Our target is a PIN domain-containing protein from Micromonosporaceae, with this sequence: MSLLAQGASVFVLDTMVLSHFTLADRLDVLQDLLLDADCWTTQMVREELRVGSQTHRELVAACEADWLTTAELDTLDEVRCFTKWAARLGSGDRDLGEASVLAAAELRAGVAITDDRNATQVARTHGARVHGTIWLLAGACRDGKQTPTAAGNLIEALRATGARLPCSGAEFPNYARKHNLL

We start from a minibinder of 66 residues: MTPEERIEKVRELAREYAEIVRKAKKEGKKLSPEQKEDLRDLLNIAMRLFDEEEKKEFKRIFEPRL

Here is the predicted structure of the unmutated complex.
Amino acid sequence: MSLLAQGASVFVLDTMVLSHFTLADRLDVLQDLLLDADCWTTQMVREELRVGSQTHRELVAACEADWLTTAELDTLDEVRCFTKWAARLGSGDRDLGEASVLAAAELRAGVAITDDRNATQVARTHGARVHGTIWLLAGACRDGKQTPTAAGNLIEALRATGARLPCSGAEFPNYARKHNLL
Amino acid sequence: MTPEERIEKVRELAREYAEIVRKAKKEGKKLSPEQKEDLRDLLNIAMRLFDEEEKKEFKRIFEPRL
Repeated sequence: MSLLAQGASVFVLDTMVLSHFTLADRLDVLQDLLLDADCWTTQMVREELRVGSQTHRELVAACEADWLTTAELDTLDEVRCFTKWAARLGSGDRDLGEASVLAAAELRAGVAITDDRNATQVARTHGARVHGTIWLLAGACRDGKQTPTAAGNLIEALRATGARLPCSGAEFPNYARKHNLL
Repeated sequence: MTPEERIEKVRELAREYAEIVRKAKKEGKKLSPEQKEDLRDLLNIAMRLFDEEEKKEFKRIFEPRL
């Protein structure tokens, strides 16, 4: 029986999700939408955000967000899980942040939150629980925490920062219904 | 965790697997399928993170066991 069936949810948020919500000045909205969840990120994601904050100072908010618990992944068993995911994702150093998110999610029986198509495909091939921003927003709508109109406006704010999402704000209600999310 | 600290954690894992291989050899036992998969994953990340001398040493110890 999963923790989700008992009303508990563990989410591990990747760098690009946190970056785009922060750049859109919606990090507080994300926190509010996920108040009932146990929200994590990884130390590697925090470091990526810190490096990014040298160019985009707004990202300091995500670096320092205390509502996100940090997975350190520094025990040998955790490093082993990390190396497994890094091998699955490919050969680039840039895949290491994504590997850390997938490892942290696996170790916590949680859901990795990423909009990266390659990471999503690889994760699903290996049976991992992975979902994107649209899935989160549809869930918030079902929980009564967000209207479809407000979710659509949020989607457009994220897209204005360069986020690549599977639908536009206007498309969101139809997209969510098509995928049985609403 | 800095890039150097990350590499050192991978080195620590490699040392753990060196002990596993040594113990299996001493006892005349094969590595389990899970242990072999772990070594293959570790080889992949080591080739991305280690310098050339470390890569040679890693291969010398572990490739005969894969």

Nothing here has been measured at the bench: every structure and every effect on binding is a model's prediction.

The first variant carries R6M, in the binder's first helix, and it is predicted to strengthen binding. The model cannot place the starting design on the target with confidence, so we have no old contacts to compare. With methionine, the binder settles into position, and M6 lies against the target's M44, V79 and F82. All three are hydrophobic, so a flexible, nonpolar side chain probably suits them better than arginine, whose charge is costly to take out of water. R6M is kept, and this variant becomes the current lead.

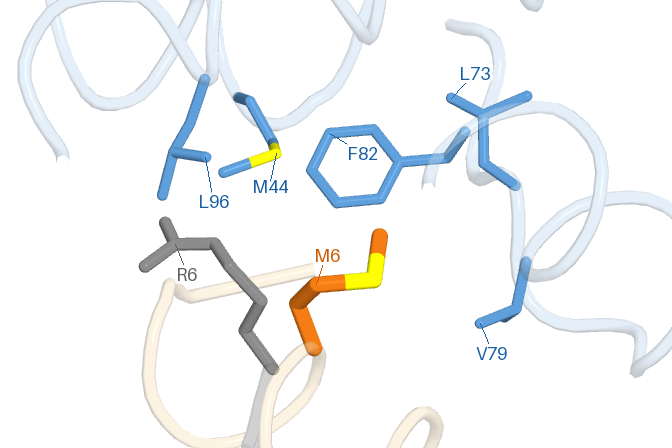
R6M is shown with the old side chain in gray, the new one in orange, and target residues M44, L73, V79, F82 and L96 in blue. In every panel, a dashed line is a polar contact in that particular model; the discussion ignores those that don't recur across predictions.

Now we move to the binder's second helix with D41S, and predicted affinity stays about the same. The aspartate rests against the target's K84 and A87, while the serine touches the target's T83 instead. You might expect an acid beside a lysine to be valuable, but giving up the charge has no clear cost here. The current lead keeps D41.

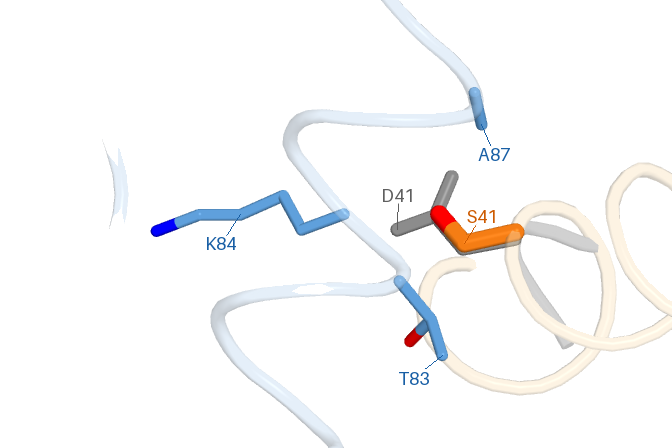
D41S is seen beside target residues T83, K84 and A87.

At the same position, D41A is also computed to be neutral. Alanine only grazes the target's T83, K84 and A87, and elsewhere the binder's M1 loses its contact with the target's Q43. Since a lone methyl group does about as well as aspartate, the side chain at 41 seems to contribute little. We stay with the current lead.

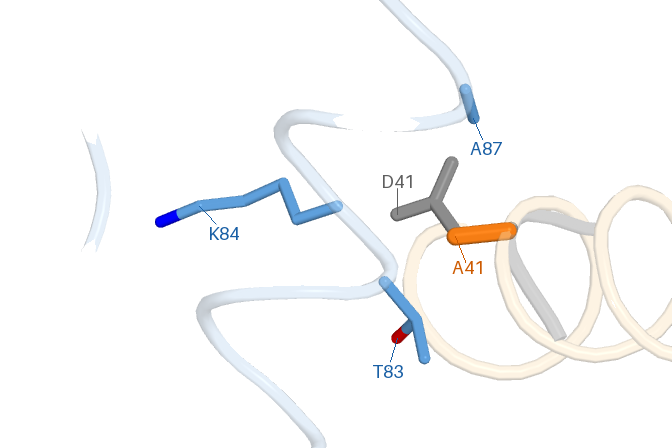
D41A appears with T83, K84 and A87 of the target.

E34D, near the start of the second helix, makes no appreciable difference to predicted binding. The mutation keeps the negative charge and shortens the side chain by one carbon. Neither residue holds a lasting contact with the target, which fits the result, and the mutation is not carried forward.

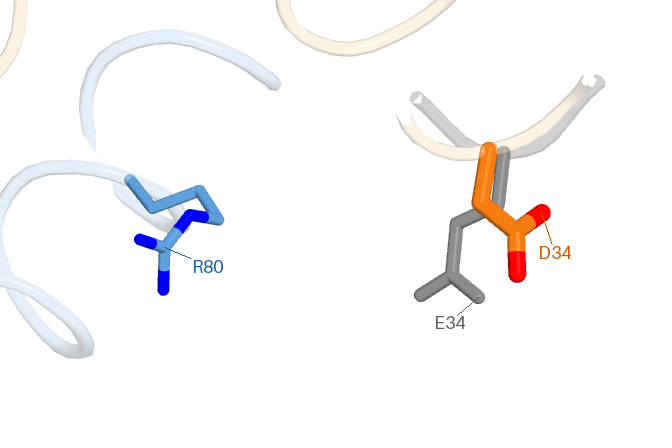
E34D is drawn along with the target's R80.

Back in the first helix we have L13A, and predicted affinity falls sharply. In the current lead, the binder's L13 nestles against the target's L76, V79 and R80, where it can meet two hydrophobic side chains and perhaps the carbon stalk of the arginine. With alanine, the model no longer finds a reliable bound arrangement. The likely reason is that alanine is too short to fill that space. The leucine stays.

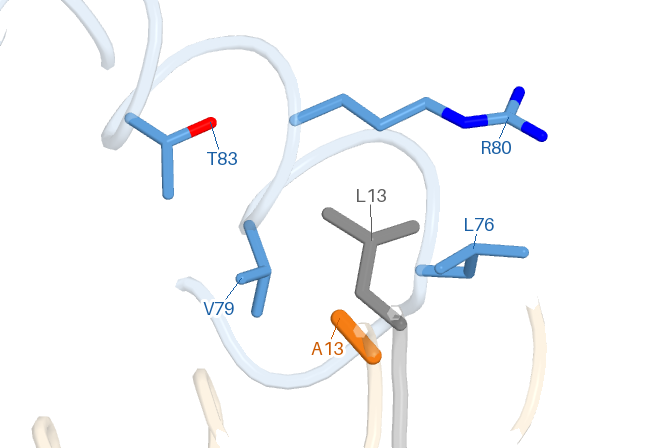
L13A is shown among target residues L76, V79, R80 and T83.

D38K reverses a charge on the second helix and is computed to be strongly unfavorable. The binder's D38 lies against the target's R80 and forms a salt bridge with it, whereas the lysine variant cannot be placed with confidence. Lysine would remove that attraction and bring a long, positive side chain up to a positive arginine, so repulsion is a reasonable explanation. The current lead is unchanged.

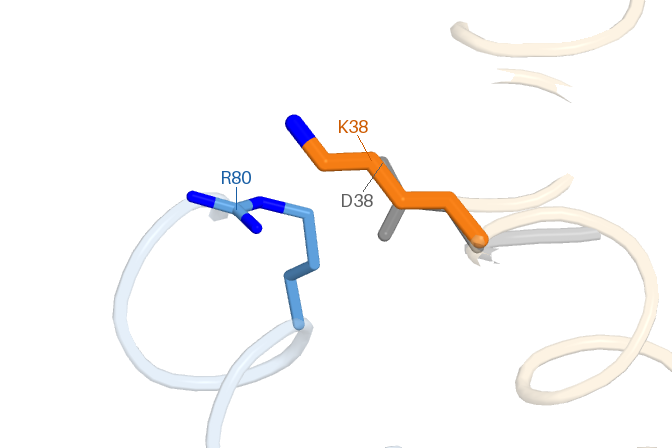
D38K is shown near the target's R80, with the variant laid onto the earlier design's pose.

D38Y puts an aromatic ring in the same place, and it too is predicted to weaken binding greatly. Again the position of the binder becomes uncertain. Tyrosine is uncharged, so repulsion from the target's R80 cannot account for both results. What tyrosine and lysine share is that they give up the salt bridge and are much larger than aspartate, and these two variants alone do not tell us which matters more. We keep D38.

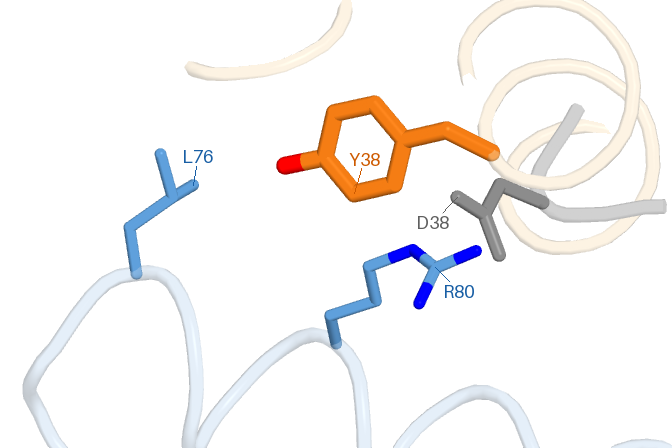
D38Y is pictured with target residues L76 and R80.

With L13D, in the first helix, predicted affinity falls steeply. The leucine's contacts with the target's L76, V79 and R80 give way to a complex the model cannot settle on. In principle an aspartate could pair with that arginine, but it is short and charged, a poor partner for the leucine and valine nearby. Taken with L13A, this suggests that binder position 13 needs nonpolar bulk. The mutation is dropped.

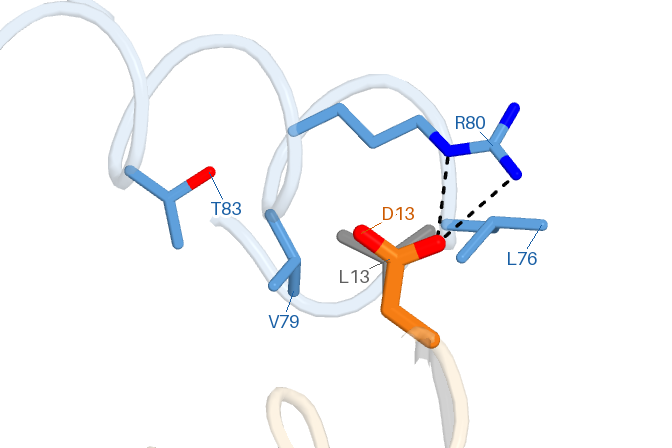
L13D is drawn with the target's L76, V79, R80 and T83.

One turn farther along that helix, E16Y is computed to be favorable. Both the old glutamate and the new tyrosine touch the target's L76, so the partner is the same, and the contacts alone do not explain the gain. Plausibly, a broad aromatic ring covers a leucine better than a charged side chain does. This variant becomes the current lead, which now carries R6M/E16Y.

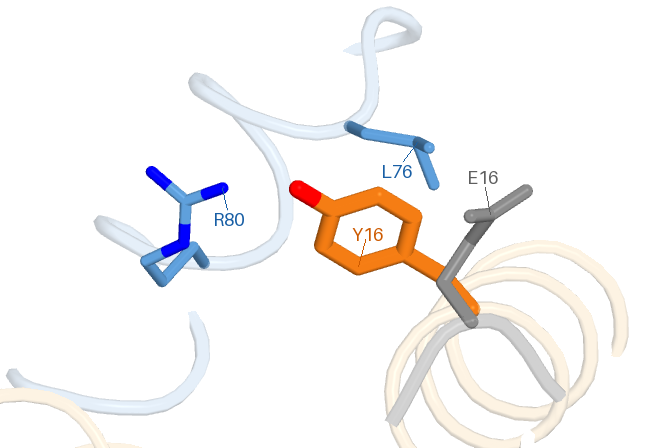
E16Y is seen next to target residues L76 and R80.

P64E, in the binder's third helix, is predicted to weaken binding. Neither proline nor glutamate makes a persistent contact with the target, so the interface offers no direct explanation. Proline restricts the backbone, and replacing it may alter the shape of the binder's tail, but that is a guess. P64 remains.

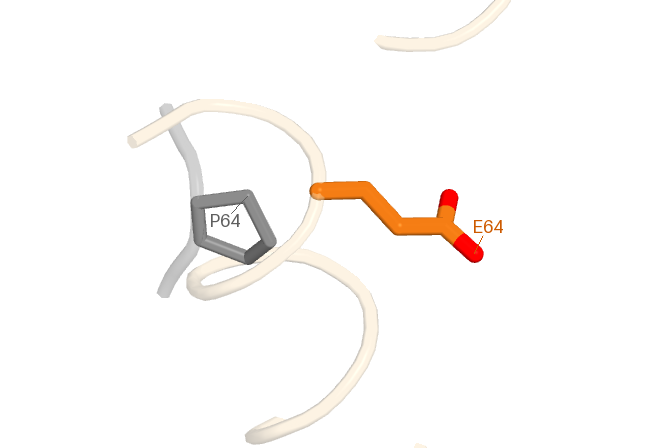
P64E is shown with no target residue close enough to be drawn.

Next is L49Y, on the second helix, and predicted affinity rises markedly. The leucine only brushes the target's L96, while the tyrosine sits firmly against it, presumably because the ring reaches farther.

Other contacts shift as well. The binder's T2 now meets the target's E47, its P3 meets the target's M44, and its M6 picks up the target's V79 again. In exchange, the binder's M1 leaves the target's D74, and its I45 leaves the target's T83. The gain may therefore reflect a small reseating of the binder as well as the new ring contact. We carry this forward, and the current lead is R6M/E16Y/L49Y.

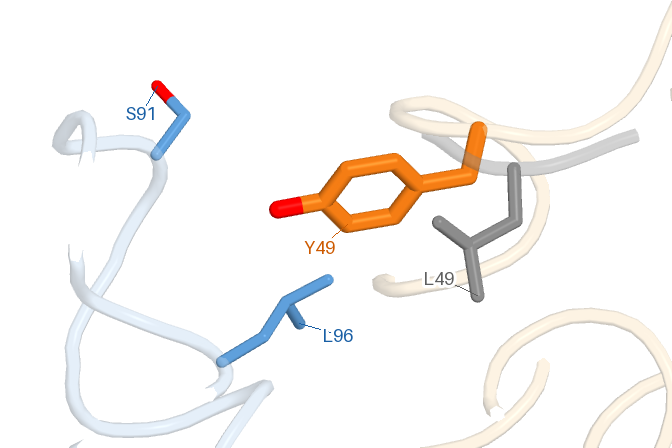
L49Y appears with target residues S91 and L96.

On this background, D41K is computed to be highly unfavorable. In the current lead, the binder's D41 lies along the target's T83, K84 and A87, and with lysine there is no dependable placement. Serine and alanine were tolerated here earlier, so losing the acid is unlikely to be the whole cause. More probably, a long, positive side chain is repelled by the target's K84 or crowds that helix. The mutation is set aside.

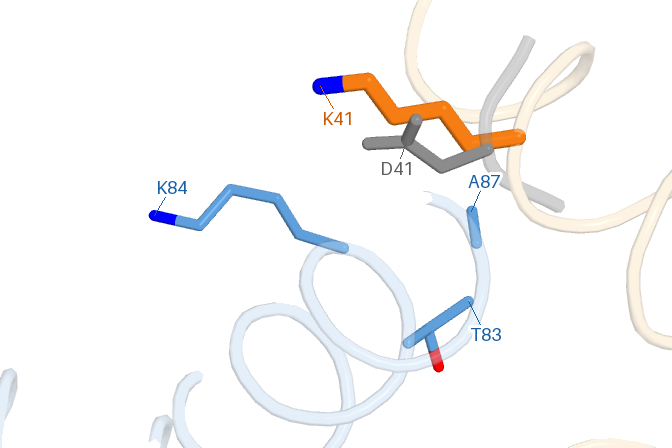
D41K is pictured beside the target's T83, K84 and A87.

K9A shortens a side chain on the first helix, and predicted affinity falls. Both residues touch the target's V79, while farther away the binder's M1 loses hold of the target's Q43. Remember that lysine has a long hydrocarbon stem beneath its charge, which may cover the valine more fully than alanine can. Since the local contact survives, that explanation is tentative. The current lead keeps K9.

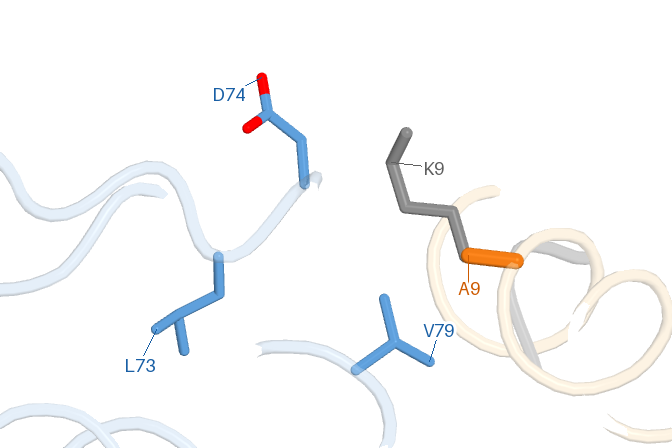
K9A is shown with target residues L73, D74 and V79.

We return to position 38 with D38A, which leaves predicted binding essentially unchanged. In the current lead, the binder's D38 touches the target's R80 without the salt bridge we saw earlier, and alanine touches it too. In the variant, the binder's D41 forms a salt bridge with that arginine, its L13 gains the target's L76, and its M6 loses the target's V79.

So an acid at 38 is dispensable in this design, perhaps because a neighboring acid can step in. That points toward size, with charge added for lysine, as the trouble in D38K and D38Y, although those were made on an earlier lead. With no clear gain, D38A is not adopted.

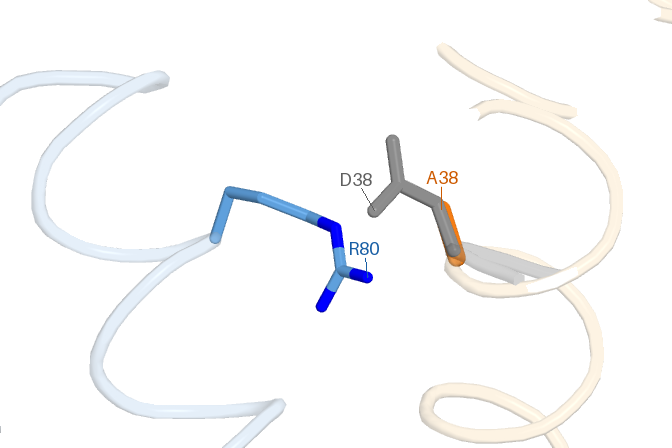
D38A is drawn beside R80 of the target.

Y17E, on the first helix, is computed to be about neutral. The binder's Y17 makes a hydrogen bond to the target's R80, and glutamate replaces it with a salt bridge. The binder's M1 also gains a backbone-to-backbone hydrogen bond with the target's Q43, and its R48 comes against the target's A87. One polar partner for the arginine seems about as good as the other, and you can see that added contacts need not raise predicted affinity. Y17 stays.

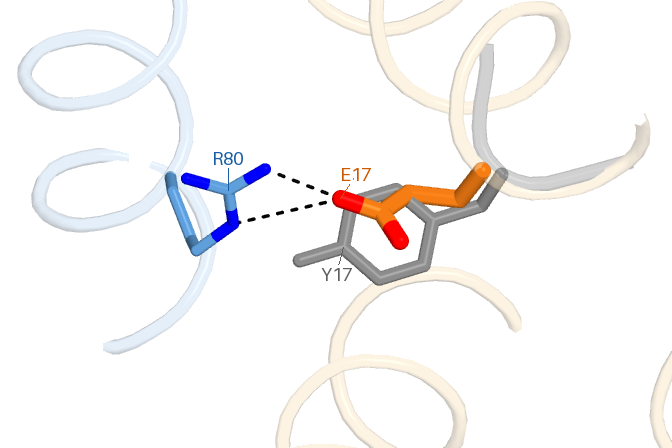
Y17E is seen with the target's R80.

D41S, now in the presence of both added tyrosines, again has little effect on predicted binding. Where aspartate touches the target's T83, K84 and A87, serine keeps only T83. The binder's L13 gains the target's L76, while its P3, M6 and I7 lose contact with the target's M44, V79 and L96, respectively. These changes apparently either balance out or matter little, and the current lead stands.

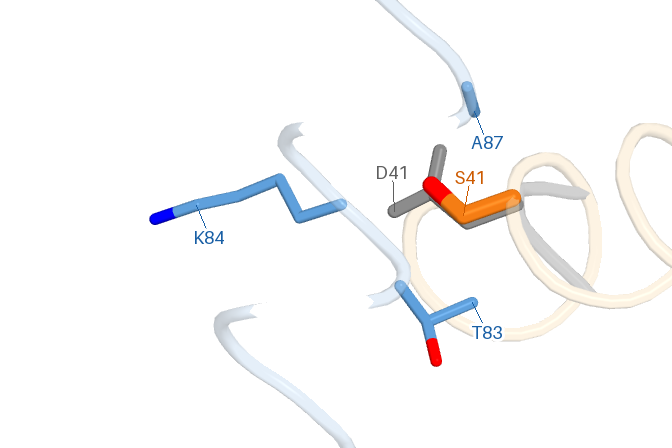
D41S is shown alongside target residues T83, K84 and A87.

With D41A on the same background, predicted affinity likewise holds steady. Alanine also keeps only the target's T83, and the contacts elsewhere shift just as they do for serine, so the serine's hydroxyl seems to add nothing. Position 41 appears to accept a short side chain whether it is acidic, polar or nonpolar. We retain the aspartate.

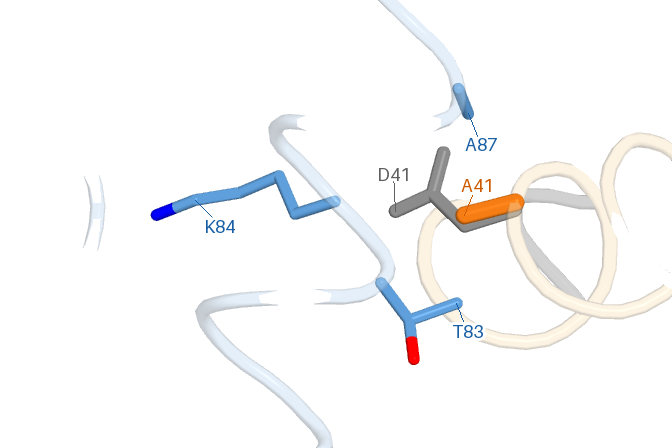
D41A is drawn next to the target's T83, K84 and A87.

M6R restores the starting residue in the first helix and is predicted to weaken binding severely. Methionine fits against the target's M44, V79 and F82, and with arginine the model once more cannot say where the binder sits. Even with Y16 and Y49 in place, the binder apparently cannot make up for a charge aimed at this hydrophobic patch. M6 stays.

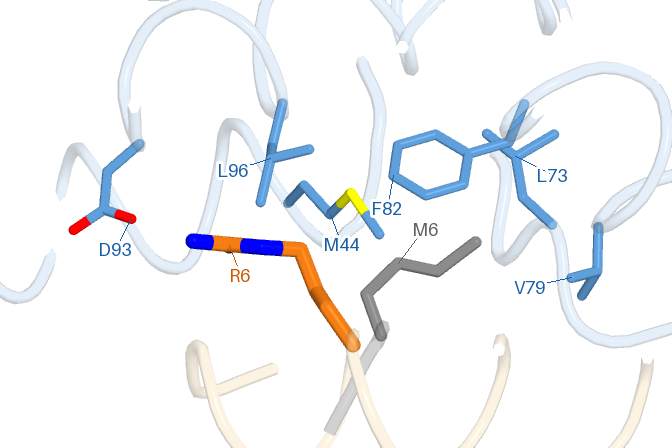
M6R appears among target residues M44, L73, V79, F82, D93 and L96.

The best design of the series is therefore R6M/E16Y/L49Y. It is predicted to bind far more strongly than the starting design, and its interface is modelled with confidence. Here is its sequence: MTPEEMIEKVRELARYYAEIVRKAKKEGKKLSPEQKEDLRDLLNIAMRYFDEEEKKEFKRIFEPRL

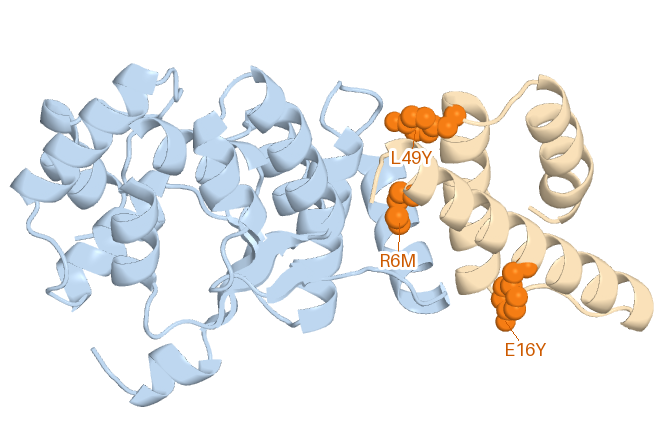
The whole final complex is shown with the target in pale blue, the binder in pale orange, and the side chains that differ from the start as orange spheres.

So what does this target want from a binder? Above all, the predictions favor nonpolar side chains large enough to cover its hydrophobic surface. On the binder's first helix, that means methionine at 6 against the target's M44, V79 and F82, leucine at 13 against the target's V79 and R80, and tyrosine at 16 over the target's L76. On the second helix, it means tyrosine at 49, reaching the target's L96. The predictions also prefer lysine to alanine at binder position 9 and, for no reason visible in the contacts, proline to glutamate at 64.

Around the target's R80 and K84, the predictions allow more choice. Binder position 17 can offer that arginine either tyrosine or glutamate, position 38 takes aspartate or alanine, and position 41 takes aspartate, serine or alanine. The modelled interface also includes the binder's V10 against the target's F82, its L42, N44 and I45 along the target's helix from T83 to A87, and its R48 hydrogen-bonded to the backbone of the target's A86 and G90, though no variant tests these positions.

What the predictions tell us to avoid is arginine at binder position 6, a small or acidic residue at 13, a bulky one at 38, and lysine at either 38 or 41. They favor a binder that covers the target's hydrophobic patches generously and keeps those two second-helix side chains short and free of positive charge.